Substitutions in a helical minibinder against Rhodoblastus chorismate mutase

This site on chorismate mutase from Rhodoblastus mixes two kinds of chemistry. A loop and the start of a helix expose prolines and other nonpolar side chains, interspersed with arginines and acidic residues. A binder has to cover the nonpolar surface while accommodating charges of both signs.

Target sequence: MSADETLAPNPEMAALRQKIDALDVELVDLLAERQRCIESAAEIKTRIGWPARIPPRVAEVLDRVGVRAREKKLDEELARSIWTTLVEWSIGYEERLMRSKDRA

Starting binder, 90 residues: MKKEGEISSKELAREFEKNYSEIKKKLKKKYGKRLKGLSEEELSEVFGYLMSKAWLAGYKKGKKYKSFDDFLKDFVKQFEKELKEYEKKQ

A model of the two together, with the target as the first chain:
Amino acid sequence: MSADETLAPNPEMAALRQKIDALDVELVDLLAERQRCIESAAEIKTRIGWPARIPPRVAEVLDRVGVRAREKKLDEELARSIWTTLVEWSIGYEERLMRSKDRA
Amino acid sequence: MKKEGEISSKELAREFEKNYSEIKKKLKKKYGKRLKGLSEEELSEVFGYLMSKAWLAGYKKGKKYKSFDDFLKDFVKQFEKELKEYEKKQ
């Protein structure tokens, strides 16, 4: 039995799942690119003596995501939840990277 | 032990983030007309930028505060300084 027949008990659902899977690939690619930017930010912050957490920027990022979610009819609570997780993880990651450089 | 009448750095950051939109709204109302020729989106972006600069300048000083309101007084003074410097470069 081919993988297509196993994965497609209903053709409409199979096509939808393929579309969702493709979107998830693009989302992971974008998140990886975002992580590269966070790494660069940590490097810059180390050089200029800035902290990883900058409260006005943290709040601005979440506000802008909320506005964009409303514009795109994405559930705002979902969007804010995702970006809260991303931002908090990124701050912790920056702090970890910045500590490693201070010990060099 | 928590010192009487002193807000921790962690609490300060949390309170700022919680109140960010209201603080930004008030600053735009008070100072927004000093930056002419900007769309609402552009004005909002510049004010967010200046708020980050003001916060970082205060962070660099390492001053401790009794309350969030005491911090905001200094933050607003620093914001106005950052706005003046921004105006000179335009």

All structures and outcomes here come from computation, and none is measured. Substitutions are always in the binder, which meets the target through helices 1 and 2. The starting design is the first running best.

1. F16L+Y20V+S21Y alters helix 1, where F16 rests against target P55 and P56, Y20 covers target P56 and A59 and hydrogen-bonds to E60, and S21 hydrogen-bonds to target D63. Predicted binding deteriorates. L16 keeps both prolines, but V20 falls short of E60 and Y21 finds no stable partner. Binder K24 also loses its salt bridge to target E60. A new one between binder E45 and target R64 apparently does not offset these polar losses.

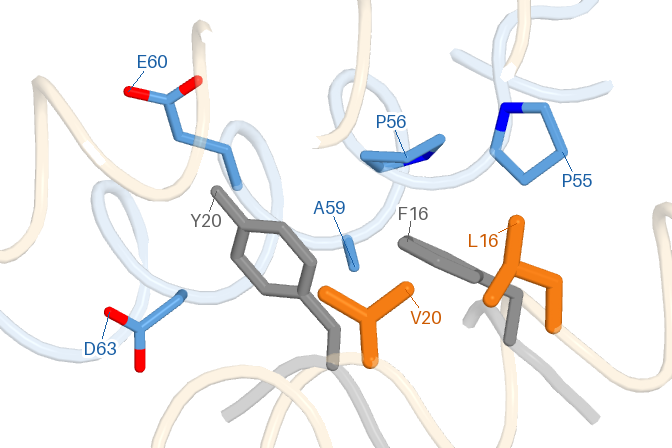
Y20V and F16L near target P55, P56, A59 and E60, with old side chains gray, new ones orange and target residues blue. The close-ups each come from a single predicted structure, whose polar contacts are dashed; some don't hold up in repeat predictions, and the text doesn't count them.

2. S21K+K24W+W55D replaces the binder's partners for target D63 and E60, along with the helix 2 tryptophan lying against target P55 and P56. This is likely a far poorer binder than the running best. No reliable complex emerges. An acid against the prolines and the missing salt bridge are both plausible causes.

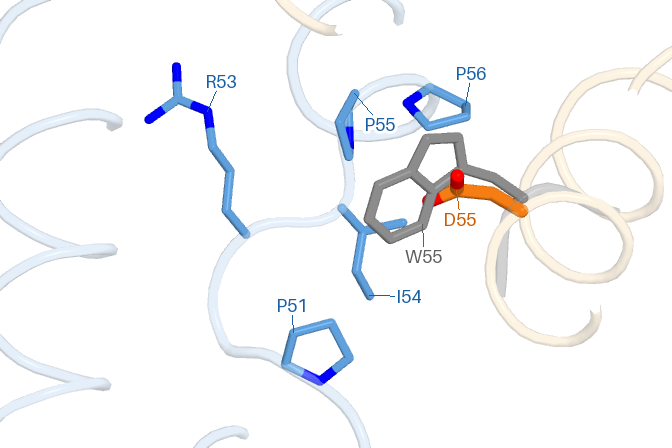
W55D laid onto the earlier design's pose, near target P51, I54, P55 and P56.

3. E17A shortens a helix 1 glutamate that forms a salt bridge with target R53 and lies along P55 and V58, close to the like-charged E88. The variant is predicted to underperform the running best by a wide margin. A17 makes no lasting contact, and binder S21 loses target D63. The glutamate probably supplies both a charge partner and nonpolar contact through its methylene groups.

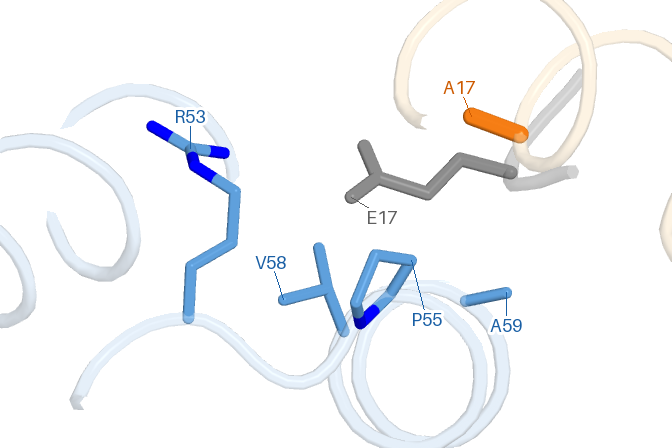
E17A near target R53, P55 and V58.

4. Y20R+S21A+K24H+S52G changes the helix 1 residues bonded to target E60 and D63, plus a helix 2 serine that grazes target I54, P56 and R57. In predicted binding, this is a large step backward. The binder cannot be placed with confidence, perhaps because its polar links to the target helix all change at once.

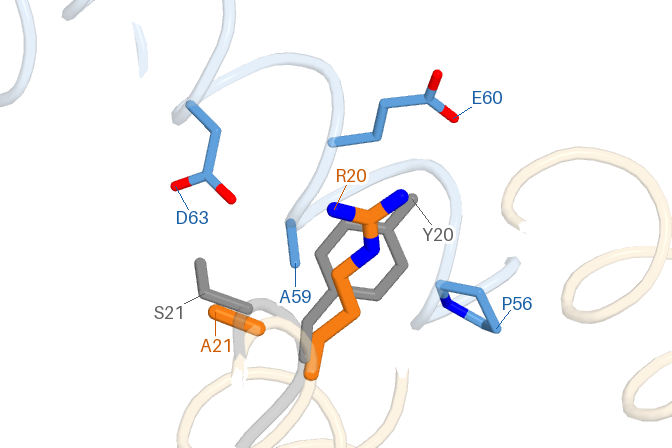
Y20R and S21A near target P56, A59, E60 and D63.

5. F16M+Y20W+K24D+L56I changes the aromatics over target P56, the lysine paired with target E60, and a leucine nestled against target W50, P51 and I54. If tested, it is expected to come out far behind the running best. Its binding position is unresolved. Binder D24 could repel target E60, although that effect is not isolated.

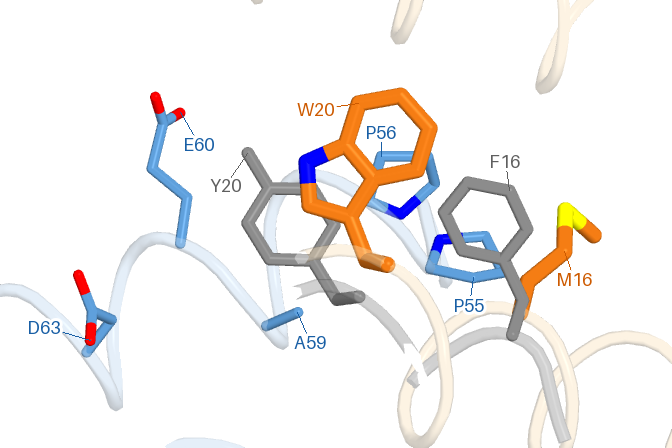
Y20W and F16M near target P55, P56, A59 and E60.

6. E17D+S21T+S52K alters the binder's partners for target R53 and D63 and the serine beside target I54. The prediction is a large regression from the running best. D17 keeps the R53 salt bridge but leaves P55 and V58, T21 lacks a steady partner, and K52 leans on I54. Binder Y20 and K24 both lose target E60, suggesting that pairing with R53 cannot by itself hold helix 1 in place.

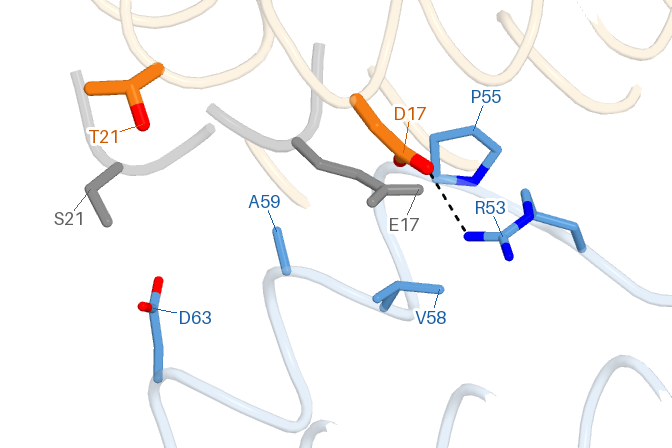
E17D and S21T near target R53, P55, V58 and D63.

7. Y59W enlarges a helix 2 aromatic that touches target P51. Predicted binding improves. W59 keeps P51 and also reaches target W50, so the broader indole ring probably covers more of this nonpolar loop. Y59W is carried forward in the new running best.

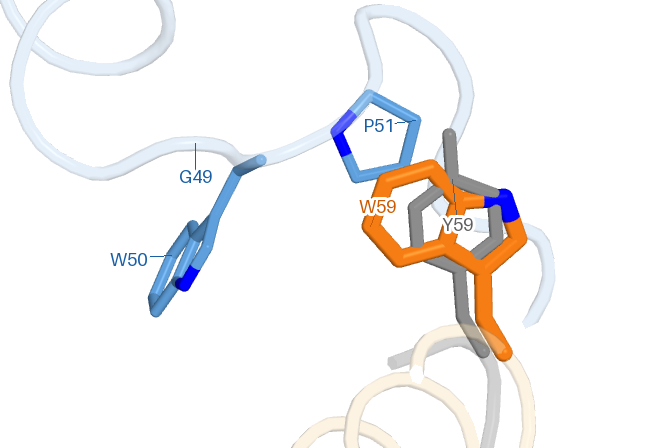
Y59W near target G49, W50 and P51.

8. E17D, now alone, removes a methylene from the side chain spanning target R53, P55 and V58. This is likely a much poorer binder than the running best. D17 only brushes R53 and P55, while binder A13 loses target P55 and binder S21 loses target D63. The charge is unchanged, so reach appears to matter.

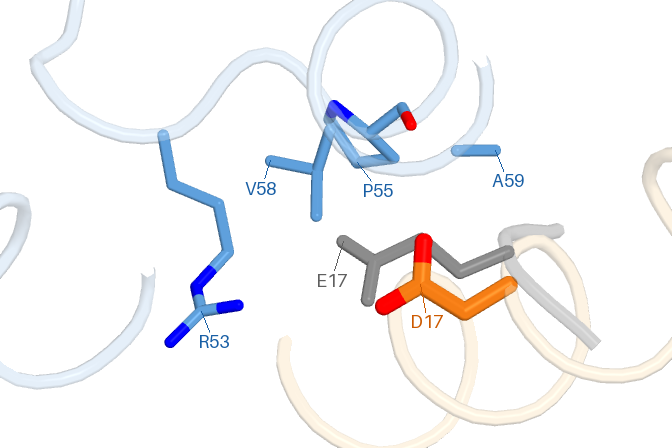
E17D near target R53, P55, V58 and A59.

9. R14H+E17Q+W55F changes an arginine near the like-charged target R53, the glutamate paired with R53, and the tryptophan now spanning target P51, I54, P55 and P56. The modelled variant greatly underperforms the running best. H14 has no steady contact, Q17 keeps P55 and V58 but only hydrogen-bonds to R53, and F55 retains just P55 and P56. The lost charge and the smaller ring may both contribute.

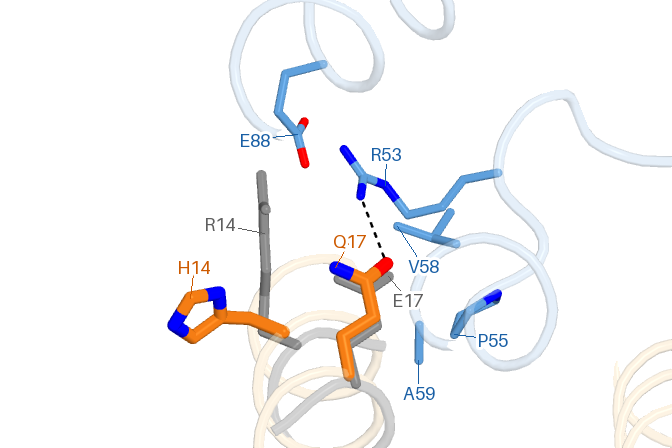
E17Q and R14H near target R53, P55, V58 and E88.

10. A13L+E17I+M51K replaces an alanine against target P55, the partner of target R53, and a methionine skimming target P56. Predicted binding takes a large step backward. L13 stays on P55 and K51 makes only glancing contact, while I17 moves to target A59 and L62. Binder Y20 leaves target P56 and gains D63, and binder L56 loses target I54. Helix 1 seems to slide, possibly for lack of the R53 salt bridge.

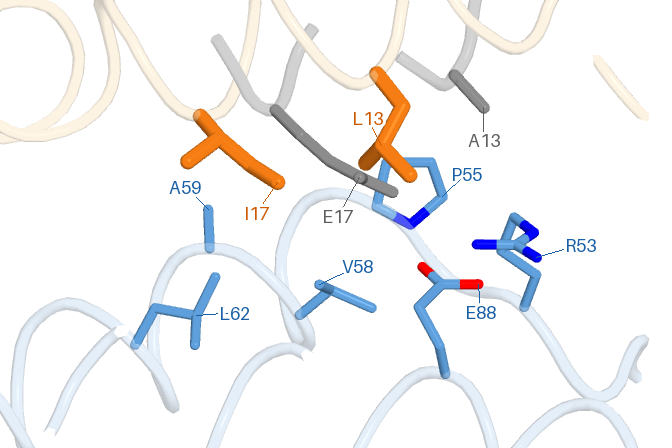
E17I and A13L near target R53, P55, V58, A59 and L62.

11. A13N+F16M+Y49D changes helix 1 residues at the target's P55 and P56, and a helix 2 tyrosine with no steady target contact. If tested, it is expected to come out ahead of the running best. N13 touches target R53 as well as P55, M16 keeps both prolines, and D49 remains out of contact. The added R53 contact may help, but no substitution can be credited separately. All three are carried forward.

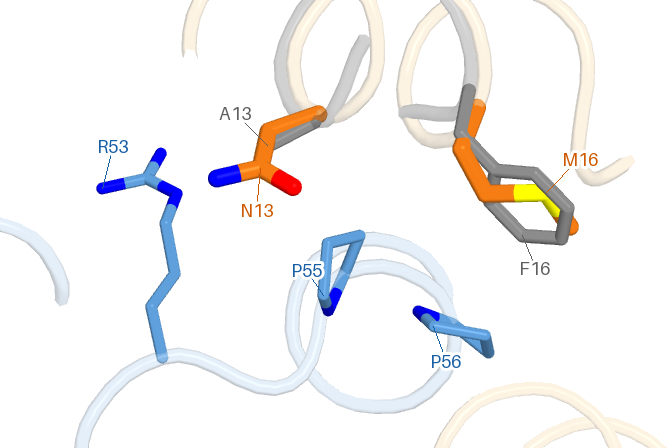
F16M and A13N near target R53, P55 and P56.

12. Y20K+S21E+S52A+L56G replaces the tyrosine over target P56, A59 and E60, serines now only lightly touching the target, and the leucine against target W50, P51 and I54. The computed outcome is a large regression. No dependable binding arrangement is found. Stripping nonpolar bulk from both helices could explain this, as could an acid near target D63.

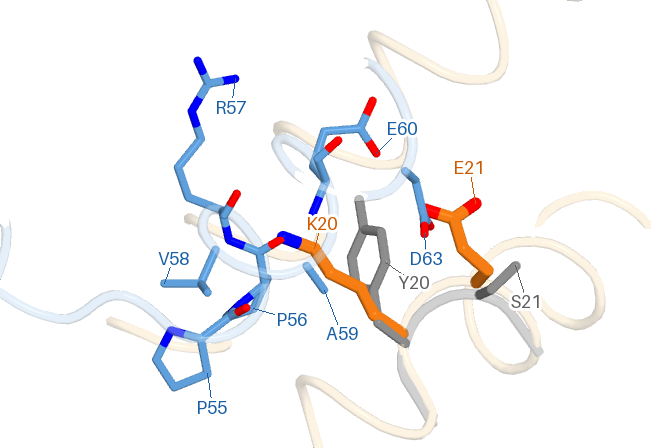
Y20K and S21E laid onto the earlier design's pose, near target P56, A59, E60 and D63.

13. E17L+Y20L+S52E changes the residues bonded to target R53 and E60 and the serine beside target I54. Predicted binding deteriorates sharply. L17 touches target V58 and A59, L20 touches P56 and A59, and E52 rests on I54. The leucines provide nonpolar contact but cannot replace the salt bridge or hydrogen bond, which probably accounts for the loss.

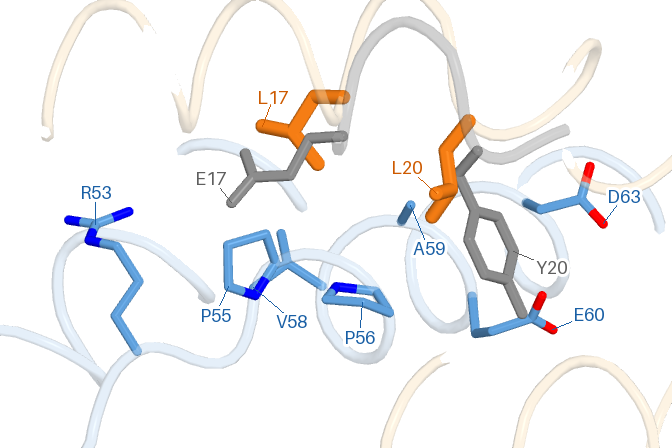
E17L and Y20L near target R53, P55, P56, V58, A59 and E60.

14. E17R+K24H+E45N alters residues that, in the running best, form salt bridges with target R53, E60 and R64, respectively. This is likely a poorer binder. R17 sits near the like-charged R53 but pairs with target E88, H24 lacks a stable partner, and N45 hydrogen-bonds to R64. Binder Y20 also loses its hydrogen bond to E60. The E88 pairing may explain why the decline is milder than in the other trials at position 17.

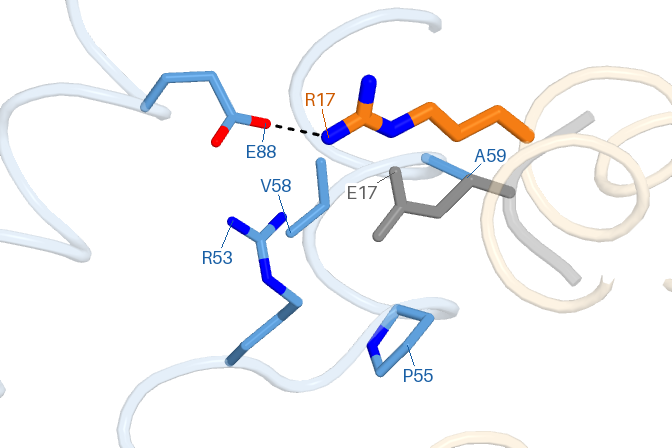
E17R near target R53, P55, V58 and E88.

15. Y20K, alone, replaces the ring that covers target P56 and A59 and hydrogen-bonds to E60. The variant is predicted to underperform the running best severely. It has no well-defined position on the target. Lysine could in principle pair with E60, so charge alone seems unable to replace the tyrosine's combination of ring and hydroxyl.

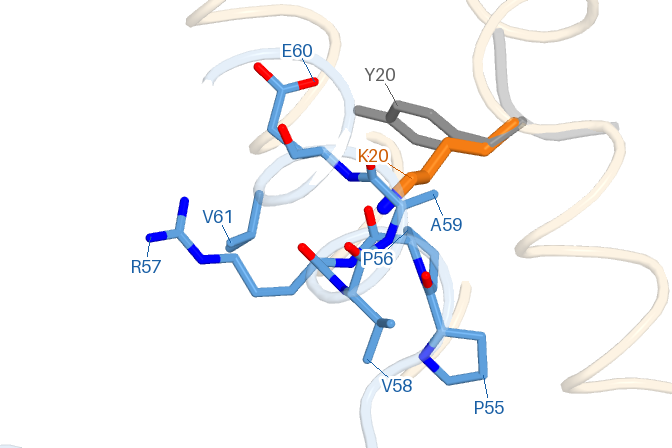
Y20K laid onto the earlier design's pose, near target P56, A59 and E60.

16. K28I+G48A+S52E+G58L changes a helix 1 lysine and helix 2 glycines, all without steady target contact, plus the serine grazing target I54, P56 and R57. In predicted binding, this is an improvement over the running best. A48 meets target E60 and E52 settles against I54, though binder N13 loses target R53. I28 and L58 stay out of contact. The new packing may help, and replacing glycines may stabilize helix 2, but these effects are not separated. All four are carried forward.

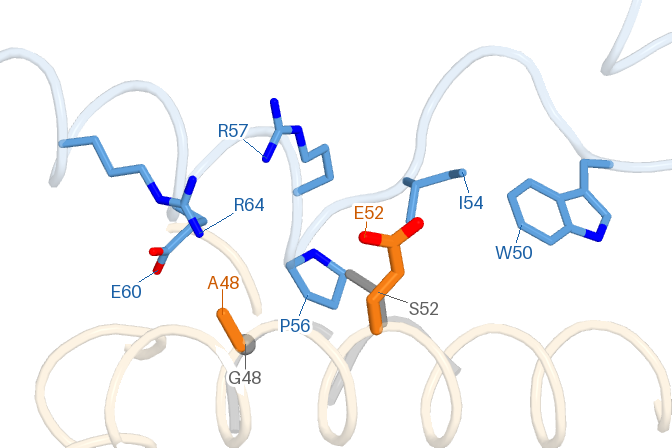
S52E and G48A near target I54, P56, R57 and E60.

The best design overall combines A13N+F16M+K28I+G48A+Y49D+S52E+G58L+Y59W. It is predicted to bind far better than the start, with a confidently modelled interface.

Final binder: MKKEGEISSKELNREMEKNYSEIKKKLIKKYGKRLKGLSEEELSEVFADLMEKAWLALWKKGKKYKSFDDFLKDFVKQFEKELKEYEKKQ

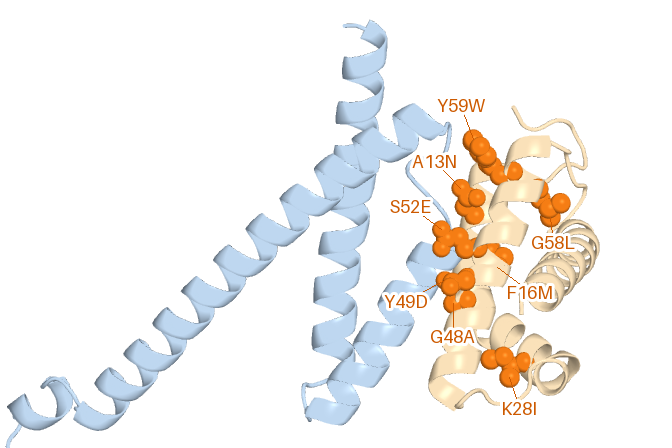
The final complex, with the target pale blue, the binder pale orange and side chains that differ from the start as orange spheres.

Against this target, the predictions favor glutamate at binder position 17, with the charge and length to pair with target R53 while lying along P55 and V58. They favor tyrosine at 20, covering target P56 and A59 and hydrogen-bonding to E60. Binder K24 and S21 complete the polar links to target E60 and D63, although neither is varied alone.

The target's nonpolar stretch from W50 to P56 appears to want large hydrophobic side chains, supplied by binder M16, W55, L56 and W59. Of these, only tryptophan at 59 has an isolated predicted benefit. Binder N13, A48 and E52 add further contacts and are supported only as parts of combinations.

The predictions argue against shortening E17 or replacing Y20 with lysine. Less directly, they disfavor removing the negative charge at 17, trading the polar links for purely nonpolar contact, and shrinking the side chains at 55 and 56.